# Side-chain swaps in a nanobody against phosphoenolpyruvate–glycerone phosphotransferase

Target, phosphoenolpyruvate–glycerone phosphotransferase from Bacillales (possibly a single domain): MNTEEWKYIVAQALQNVVNHEEDLNNLDRALGDGDHGTTIARGMKSAIDALSQETYHYANEVFTAVGNQMLNTMGGASGVLFGVLFRTAKKCSKQADMNVTYLLEMLEAGLEALRKRSGANQGDKTMIDALVPAVEAVVNDVKNGETDIVVALQHAANAAKEGAEATTDMLAHFGRAKFLGERSKFVMDPGSASVSFLFEGLYTAASTVASGEL

Starting nanobody, numbered sequentially along the chain: QVQLQESGGGTVQPGGSLKLSCSAAPEFNLGAYNVGWFRQAPGQEREFVAGIYVIGSNTYYADSVKGRFTISRDNAMNAVYLQMNSVKAEDTAVYYCAAGAPYIDVDDEEEYSYWGQGTQVTVSS

This is the structural model for those sequences.
Amino acid sequence: MNTEEWKYIVAQALQNVVNHEEDLNNLDRALGDGDHGTTIARGMKSAIDALSQETYHYANEVFTAVGNQMLNTMGGASGVLFGVLFRTAKKCSKQADMNVTYLLEMLEAGLEALRKRSGANQGDKTMIDALVPAVEAVVNDVKNGETDIVVALQHAANAAKEGAEATTDMLAHFGRAKFLGERSKFVMDPGSASVSFLFEGLYTAASTVASGEL
Amino acid sequence: QVQLQESGGGTVQPGGSLKLSCSAAPEFNLGAYNVGWFRQAPGQEREFVAGIYVIGSNTYYADSVKGRFTISRDNAMNAVYLQMNSVKAEDTAVYYCAAGAPYIDVDDEEEYSYWGQGTQVTVSS
């Protein structure tokens, strides 16, 4: 998988999140301002457009460009956190070919950058609740000698989905939702849902590229 | 045109305490920025001391000051503080505050956009 194939996969993953804009807004109406889907779709649409206008030599430059566009076009805490998640890839290795170990390097860097800022852990009802299981799935794949990035992305997508679904039963400890008390426990966290849709899109697009259906 | 101003520097005995302040003019909302403290001893490179994030509100410290120094923020006063306890001779330096965008790492000196002039701290018996 070369950098241009990775760029296509990332753009499709962002489009998958955009396609769930109204679902994300519905989740956010119960826990927040009702605009998470609108806000993230604005940032991700801008990132998709920017990716379409550029060719990249190294695969880490794709995530870096996404992060920069999201920081430039989104606002608020979600804009900073999602932007940092992607932008942190600028500090990673520069490789033209994607593989499972390189994917893990970028995902671990992003997760560490988020943890450094917030101190949020699993169980706090945040995007971390989907991201941590996804990263752990890729850690386990690397430990088991998995070299198929499509398989690693499938495991990450399944883990992110389960992590996001688990937030339905959690009490919010951060953001506006922390003031809802017990009412926050019956709605999936919209940040976690966005992470789940992102990994679903990464897997689906990577599977399509690997099958030669393009 | 934006100027951060450090204050509270001076001479302190080993084992003593000192509180540094970083402030800005009212038109510069310091509460919207990540803020870091850096220090430079004579003949040394400037080094990170402590930082505070605006998104997430976490604090981060250099290993050499963990447990002795505390960074805090007071948005009502438009200020950030560095409480220096149990000071050592090695803490003698010019201390600088710096402010940067919410997405920067607080220990990444090169990402800061605004710097103060510095305040001298001297630890002597």
């Amino acid at each position: 998988m070369n950098t241009e194939e990775w760029k296509y996969i990332v753009a499709q993953a962002l489009q998958n999140v955009v396609n769930h804009e109204e679902d994300l807004n519905n989740l956010d109406r119960a826990l927040g301002d009702g605009d998470h889907g609108t806000t993230i779709a604005r940032g991700m649409k801008s990132a998709i457009d920017a990716l379409s206008q550029e060719t990249y030599h190294y695969a880490n430059e794709v995530f870096t460009a996404v992060g920069n566009q999201m920081l430039n076009t989104m606002g608020g805490a979600s804009g900073v956190l999602f932007g940092v998640l992607f932008r942190t890839a600028k500090k990673c290795s520069k490789q033209a070919d994607m593989n499972v170990t390189y994917l893990l390097e970028m995902l671990e860097a992003g997760l560490e950058a988020l943890r450094k800022r917030s101190g949020a852990n699993q169980g706090d009802k945040t995007m971390i609740d989907a991201l941590v299981p996804a990263v752990e799935a890729v850690v386990n794949d690397v430990k088991n000698g998995e070299t198929d990035i499509v398989v690693a992305l499938q495991h990450a997508a399944n883990a992110a989905k389960e992590g996001a679904e688990a937030t339905t039963d959690m009490l919010a400890h951060f953001g506006r939702a922390k003031f809802l008390g017990e009412r926050s426990k019956f709605v999936m966290d919209p940040g976690s849902a966005s992470v789940s849709f992102l990994f679903e899109g990464l897997y689906t697009a990577a599977s399509t590229v690997a099958s030669g259906e393009l | 045109q934006v100027q951060l101003q450090e204050s509270g520097g001076g001479t302190v005995q080993p084992g003593g305490s000192l509180k540094l302040s970083c402030s800005a003019a009212p038109e510069f909302n310091l509460g919207a920025y990540n803020v870091g403290w850096f220090r430079q001893a004579p003949g040394q490179e400037r080094e990170f001391v402590a930082g505070i994030y605006v998104i997430g509100s976490n604090t981060y410290y250099a290993d050499s000051v963990k447990g002795r120094f505390t960074i805090s923020r007071d948005n009502a006063m438009n200020a950030v503080y560095l409480q220096m306890n149990s000071v050592k001779a090695e803490d003698t330096a010019v201390y600088y505050c710096a402010a940067g965008a919410p997405y920067i790492d607080v220990d990444d000196e090169e990402e800061y956009s605004y710097w103060g002039q510095g305040t001298q701290v001297t630890v002597s018996s």

Every structure and outcome here is a computed prediction, and none has been measured.

## Candidate 1

With p.Gly56Leu and p.Tyr103Leu, predicted binding goes down relative to the starting design, which remains the reference. In CDR2, Gly56 only grazes the target, whereas leucine reaches target Ala77, Leu81 and Arg117. The binder's neighboring Ile55 loses the first two of these, so the packing is largely a trade. In CDR3, Leu103 still meets target Leu71 and Arg87 but lacks the backbone hydrogen bond that Tyr103 makes to target Arg117.

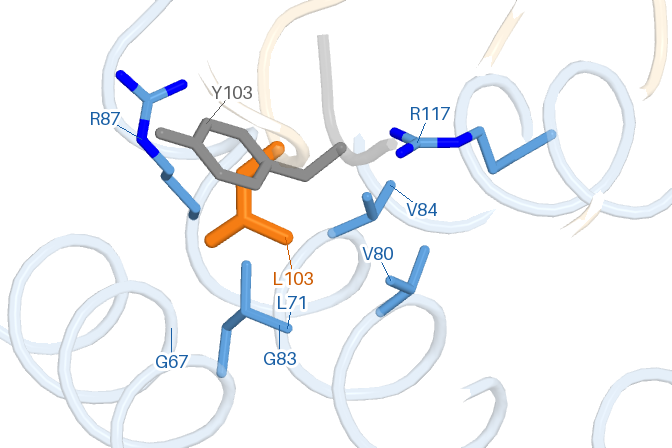
Binder p.Tyr103Leu near target Leu71, Arg87 and Arg117, with the old side chain gray, the new one orange and target residues blue. Here and below, any dashes link polar atoms that lie close in one sampled model; the discussion ignores those that don't recur across predictions.

## Candidate 2

When it comes to p.Gly56Tyr and p.Tyr60Trp, modelled binding gets better, and this candidate becomes the reference. Tyr56 extends to target Ser118 and Phe174, offering a ring to an aromatic loop residue that glycine cannot reach. Trp60, also in CDR2, lies against target Lys116 as tyrosine did, and its broader ring may cover the lysine's hydrocarbon stem better. The binder's Asp105 also gains a salt bridge to that lysine. Either swap could be responsible.

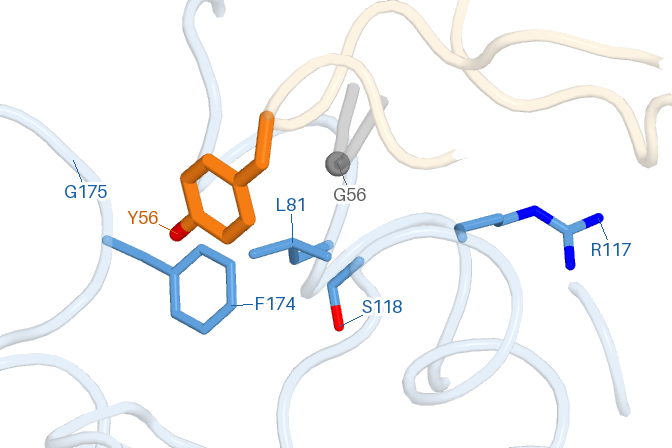
Binder p.Gly56Tyr near target Leu81, Ser118 and Phe174.

## Candidate 3

Predicted affinity after p.Tyr53Glu and p.Trp60Phe is sharply reduced, so the reference stands. In the reference, Tyr53 of CDR2 rests against target Lys116 and Arg117, and Trp60 against Lys116. The candidate has no reliable docked arrangement to inspect. Glutamate complements these residues in charge, but the loss of aromatic surface at both positions may matter more.

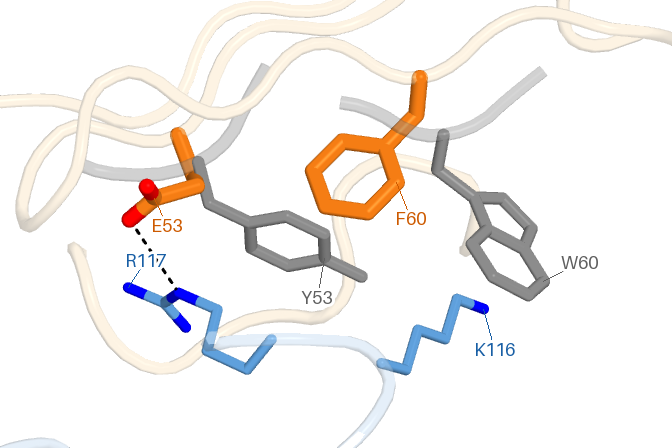
Binder p.Tyr53Glu and p.Trp60Phe with target Lys116 and Arg117.

## Candidate 4

After p.Tyr56Leu and p.Tyr103Ile, the modelled interface is plausibly much less stable, and neither swap is kept. Leu56 gives up target Phe174 and meets Leu81 instead. Ile103 preserves the tyrosine's contacts and adds target Val84, while the binder's Pro102 loses target Val80. Smaller aliphatic side chains still find partners, but perhaps fill these sites less well than rings.

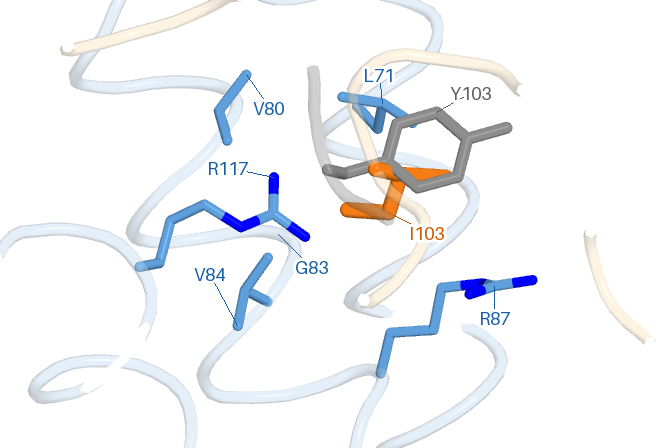
Binder p.Tyr103Ile near target Leu71, Val84, Arg87 and Arg117.

## Candidate 5

The predicted effect of p.Tyr103Leu and p.Ile104Val is weaker binding, leaving the reference in place. Leu103 retains target Leu71, Arg87 and the backbone hydrogen bond to Arg117. Val104, like isoleucine, only brushes target Arg117. Both side chains shrink, but the unchanged contacts do not explain the decline.

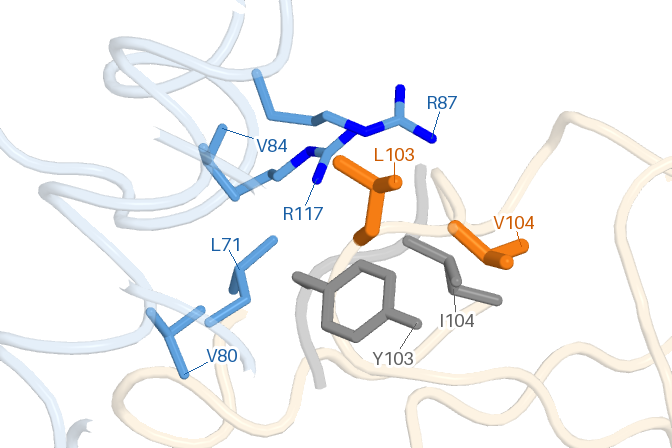
Binder p.Tyr103Leu and p.Ile104Val near target Leu71, Arg87 and Arg117.

## Candidate 6

Carrying p.Tyr53Leu and p.Tyr103Phe, the binder is predicted to be far looser than the reference, and both swaps are dropped. Leu53 holds target Arg117 but loses Lys116, and the binder's Asn58 shifts its hydrogen bonding from the backbone of target Lys116 to that of Arg117 and Ser118. Phe103 keeps the tyrosine's contacts. Suspicion therefore falls on position 53, although the missing hydroxyl at 103 may also count.

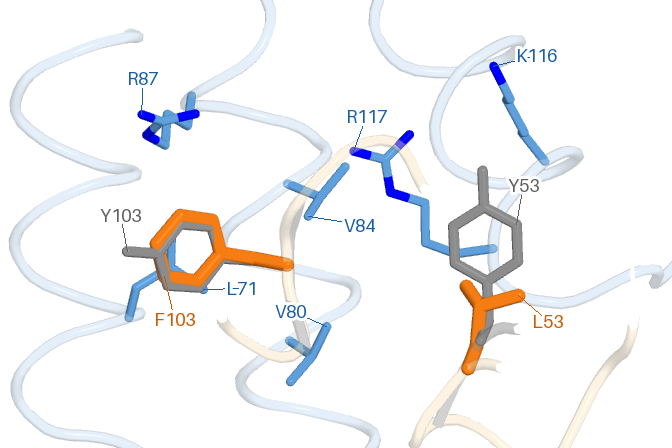
Binder p.Tyr53Leu and p.Tyr103Phe near target Leu71, Arg87, Lys116 and Arg117.

## Candidate 7

With p.Trp60Met and p.Pro102Gly, predicted binding goes down, so the reference is retained. Methionine still meets target Lys116, though without a flat ring. In CDR3, Pro102 sits against target Val80, whereas glycine hardly reaches it and probably makes the loop more flexible. The binder's Asp108 also loses its salt bridge to target Lys91.

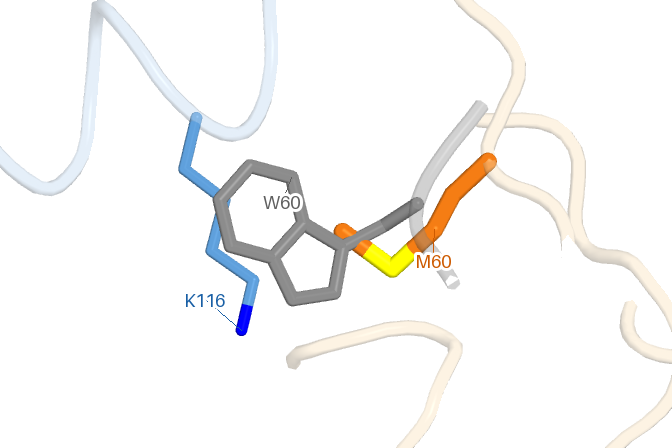
Binder p.Trp60Met beside target Lys116.

## Candidate 8

As for p.Pro102Phe and p.Asp108Trp, modelled binding gets much worse, and the reference is unchanged. Phe102 contacts target Val80 as proline does, finding no further partner for its bulk. Trp108, in CDR3, replaces a salt bridge to target Lys91 with simple packing. Losing that charge pair is a plausible cost, though crowding at 102 could contribute.

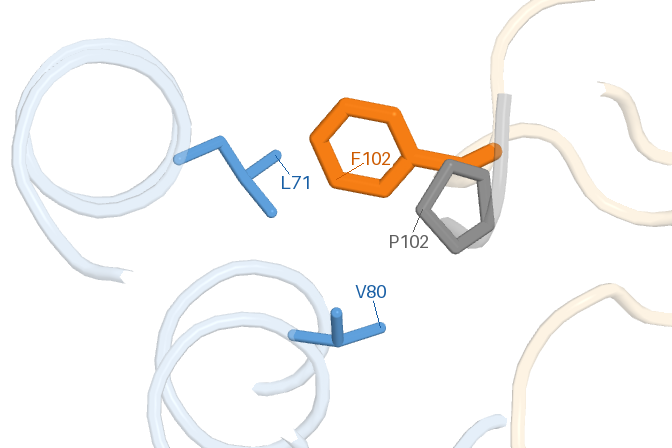
Binder p.Pro102Phe near target Leu71 and Val80.

## Candidate 9

Computed affinity after p.Tyr56Leu and p.Asn58Ser is greatly reduced, and the candidate is set aside. Leu56 keeps both target Ser118 and Phe174 this time. In CDR2, Asn58 hydrogen-bonds to the backbone of target Lys116; the shorter serine bonds to that of Arg117 instead and loses Ser118. The binder's Asp105 moves its salt bridge from target Lys116 to Lys91 and Arg117. Losing these contacts with Lys116 may be the cost.

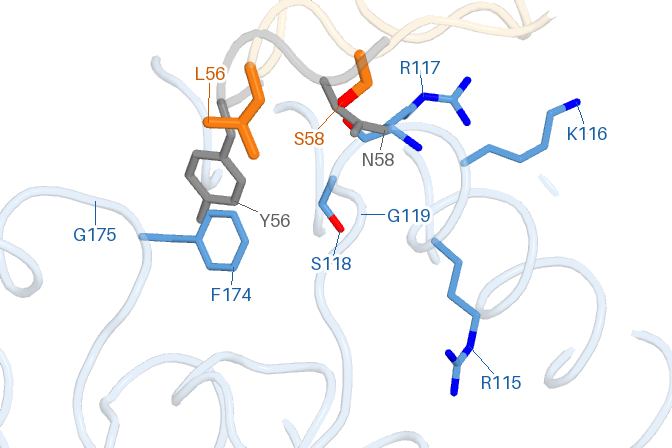
Binder p.Asn58Ser and p.Tyr56Leu near target Lys116, Arg117, Ser118 and Phe174.

## Candidate 10

After p.Ser57Gly and p.Pro102Asp, the modelled interface is plausibly more stable, and both swaps enter the reference. Position 57 in CDR2 has no lasting target contact before or after, and Asp102 meets target Val80 just as proline does. The contacts leave the gain unexplained. Glycine might ease the CDR2 turn, or aspartate might suit this positively charged face of the target.

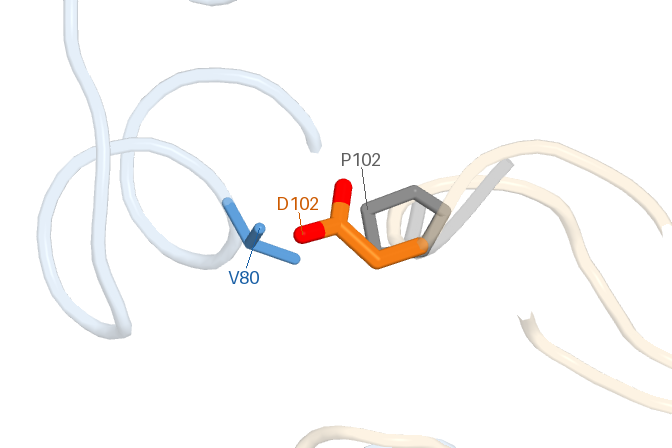
Binder p.Pro102Asp beside target Val80.

## Candidate 11

The computed effect of p.Ile55Glu and p.Asp105Trp is much weaker binding, so neither is adopted. Ile55 in CDR2 nestles against target Ala77, Val80, Leu81 and Ser118, a mostly nonpolar patch from which glutamate largely withdraws. Trp105 in CDR3 abandons the salt bridge to target Lys116 and lies against Arg87, Thr88 and Lys91. Each swap appears to remove a good chemical match.

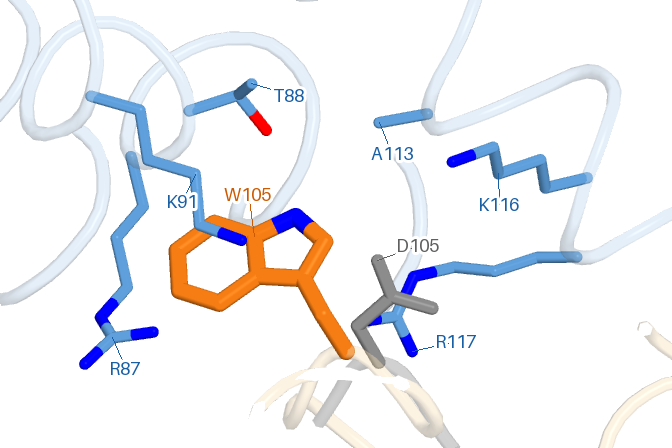
Binder p.Asp105Trp near target Arg87, Thr88, Lys91 and Lys116.

## Candidate 12

With p.Tyr53Val and p.Asp105Trp, the binder is predicted to be far looser than the reference, which stays. The original tyrosine and aspartate both lie against target Lys116 and Arg117, and the aspartate pairs with the lysine's charge. No dependable complex emerges, perhaps because short valine and uncharged tryptophan undermine the same site together.

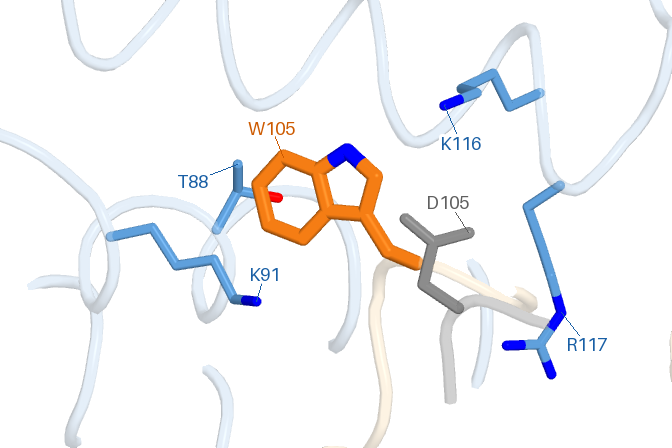
Binder p.Asp105Trp near target Lys91, Lys116 and Arg117.

## Candidate 13

With p.Ile55Val and p.Asp107Ser, predicted binding goes up, making this the reference. Valine keeps target Ala77, Val80, Leu81 and Ser118 with one carbon fewer. In CDR3, Ser107 replaces a salt bridge to target Lys116 with a hydrogen bond, and the binder's Glu111 loses its pairing with target Arg87. The contacts offer no clear reason for the gain. Since the binder's Asp105 already pairs with that lysine, a second acid may be dispensable.

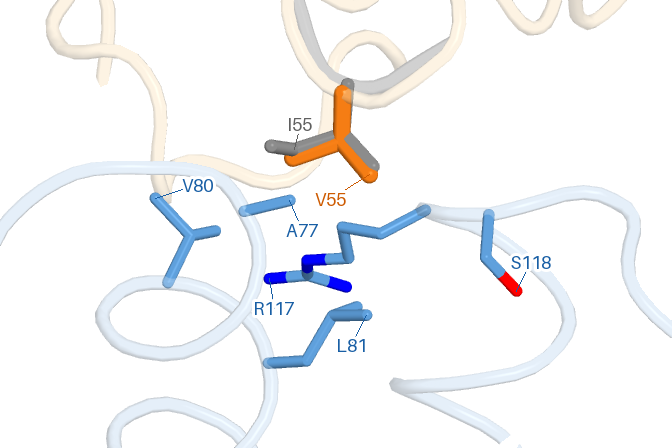
Binder p.Ile55Val near target Ala77, Val80, Leu81 and Ser118.

## Candidate 14

When it comes to p.Tyr56Trp and p.Tyr103Leu, modelled binding gets much worse, and the reference holds. In the reference, Tyr56 now spans target Ala77, Leu81, Ser118 and Phe174, while Tyr103 meets target Leu71 and bonds through its backbone to Arg117. The candidate cannot be placed with confidence. Tryptophan may be too bulky for its site, but Leu103 also accompanies earlier declines.

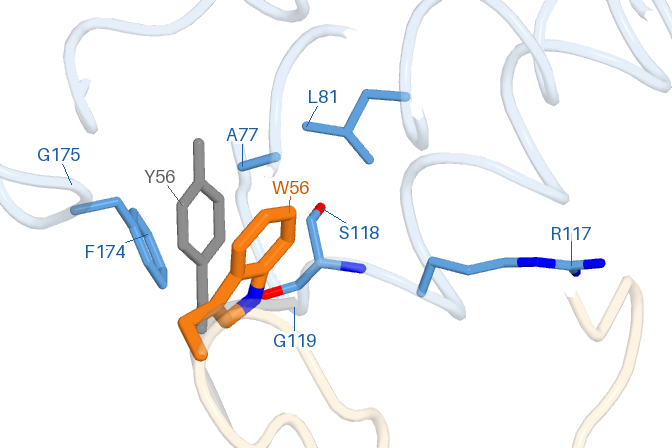
Binder p.Tyr56Trp, overlaid on the reference pose, near target Ala77, Leu81, Ser118 and Phe174.

## Candidate 15

Predicted affinity after p.Asp102Gly and p.Ile104Val is steeply reduced, so both are discarded. Asp102 contacts target Val80, and Ile104 only skims target Arg117. No convincing binding geometry is found for the candidate. Trimming these side chains may loosen CDR3 around the binder's Tyr103, though that is conjecture.

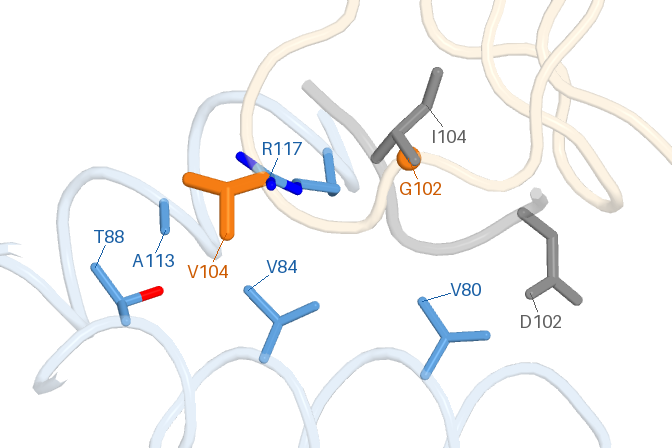
Binder p.Asp102Gly and p.Ile104Val, overlaid on the reference pose, near target Val80, Val84 and Arg117.

## Candidate 16

After p.Asp105Gly and p.Glu111Thr, the modelled interface is plausibly far less stable, and the reference is kept. There, Asp105 forms a salt bridge with target Lys116, and Glu111 of CDR3 forms one with target Lys91. Neither replacement carries a charge, which may explain why the candidate settles into no trustworthy position.

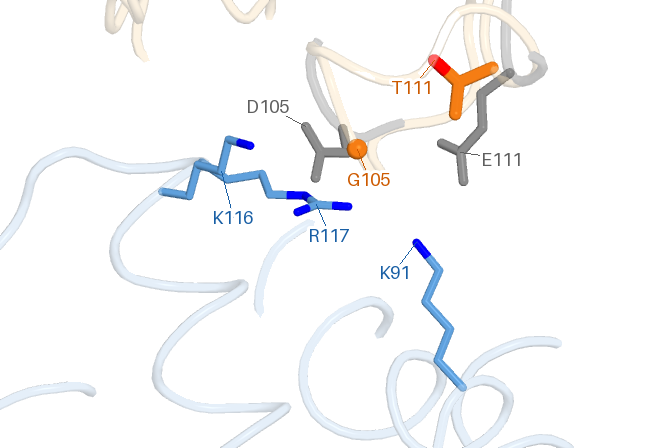
Binder p.Asp105Gly and p.Glu111Thr, overlaid on the reference pose, near target Lys91, Lys116 and Arg117.

## Candidate 17

The predicted effect of p.Val55Glu and p.Asp102Ile is much weaker binding, so the reference stands. Glu55 keeps only target Ala77, losing Val80, Leu81 and Ser118. Ile102 retains target Val80 and adds a backbone hydrogen bond to Arg117. As in candidate 11, a charge on the nonpolar patch is a likely culprit, although removing the acid at 102 may also hurt.

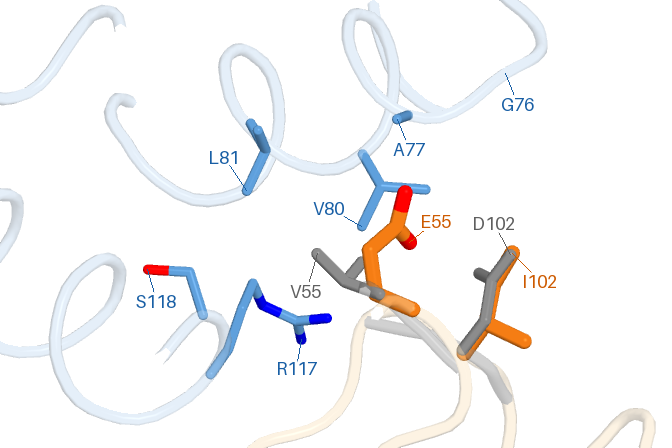
Binder p.Val55Glu and p.Asp102Ile near target Ala77, Val80, Leu81 and Arg117.

## The resulting design

The best design is candidate 13, which carries p.Ile55Val, p.Gly56Tyr, p.Ser57Gly, p.Tyr60Trp, p.Pro102Asp and p.Asp107Ser. It is predicted to bind far better than the starting nanobody, with a confidently modelled interface.

Its sequence: QVQLQESGGGTVQPGGSLKLSCSAAPEFNLGAYNVGWFRQAPGQEREFVAGIYVVYGNTWYADSVKGRFTISRDNAMNAVYLQMNSVKAEDTAVYYCAAGADYIDVSDEEEYSYWGQGTQVTVSS

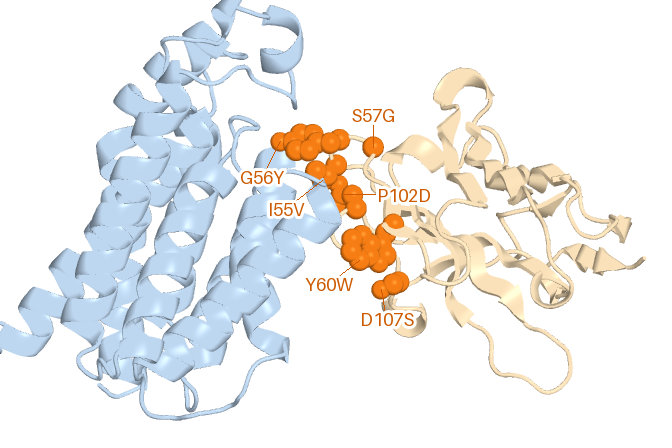
The whole final complex, with the target pale blue, the binder pale orange and side chains that differ from the start as orange spheres.

## What the predictions favor

Because the swaps come in pairs, each preference is an inference. On the target's nonpolar patch of Ala77, Val80 and Leu81, the predictions favor a compact hydrophobic residue at binder position 55, with Tyr56 reaching on to target Phe174. Binder Tyr103 covers target Leu71, and every candidate replacing it fares worse.

Around target Lys116 and Arg117, they favor aromatic Tyr53 and Trp60 on the binder, Asn58 for a hydrogen bond to the target backbone, and acidic Asp105, with a small polar serine sufficing at 107. Binder Asp108 and Glu111 supply the negative charge for target Lys91. Gly57 and Asp102 are favored together, for unclear reasons.

The changes to avoid in the binder are a charge at 55, smaller side chains in place of the interface aromatics, glycine or bulky hydrophobic residues at 102, and loss of the acids at 105, 108 and 111.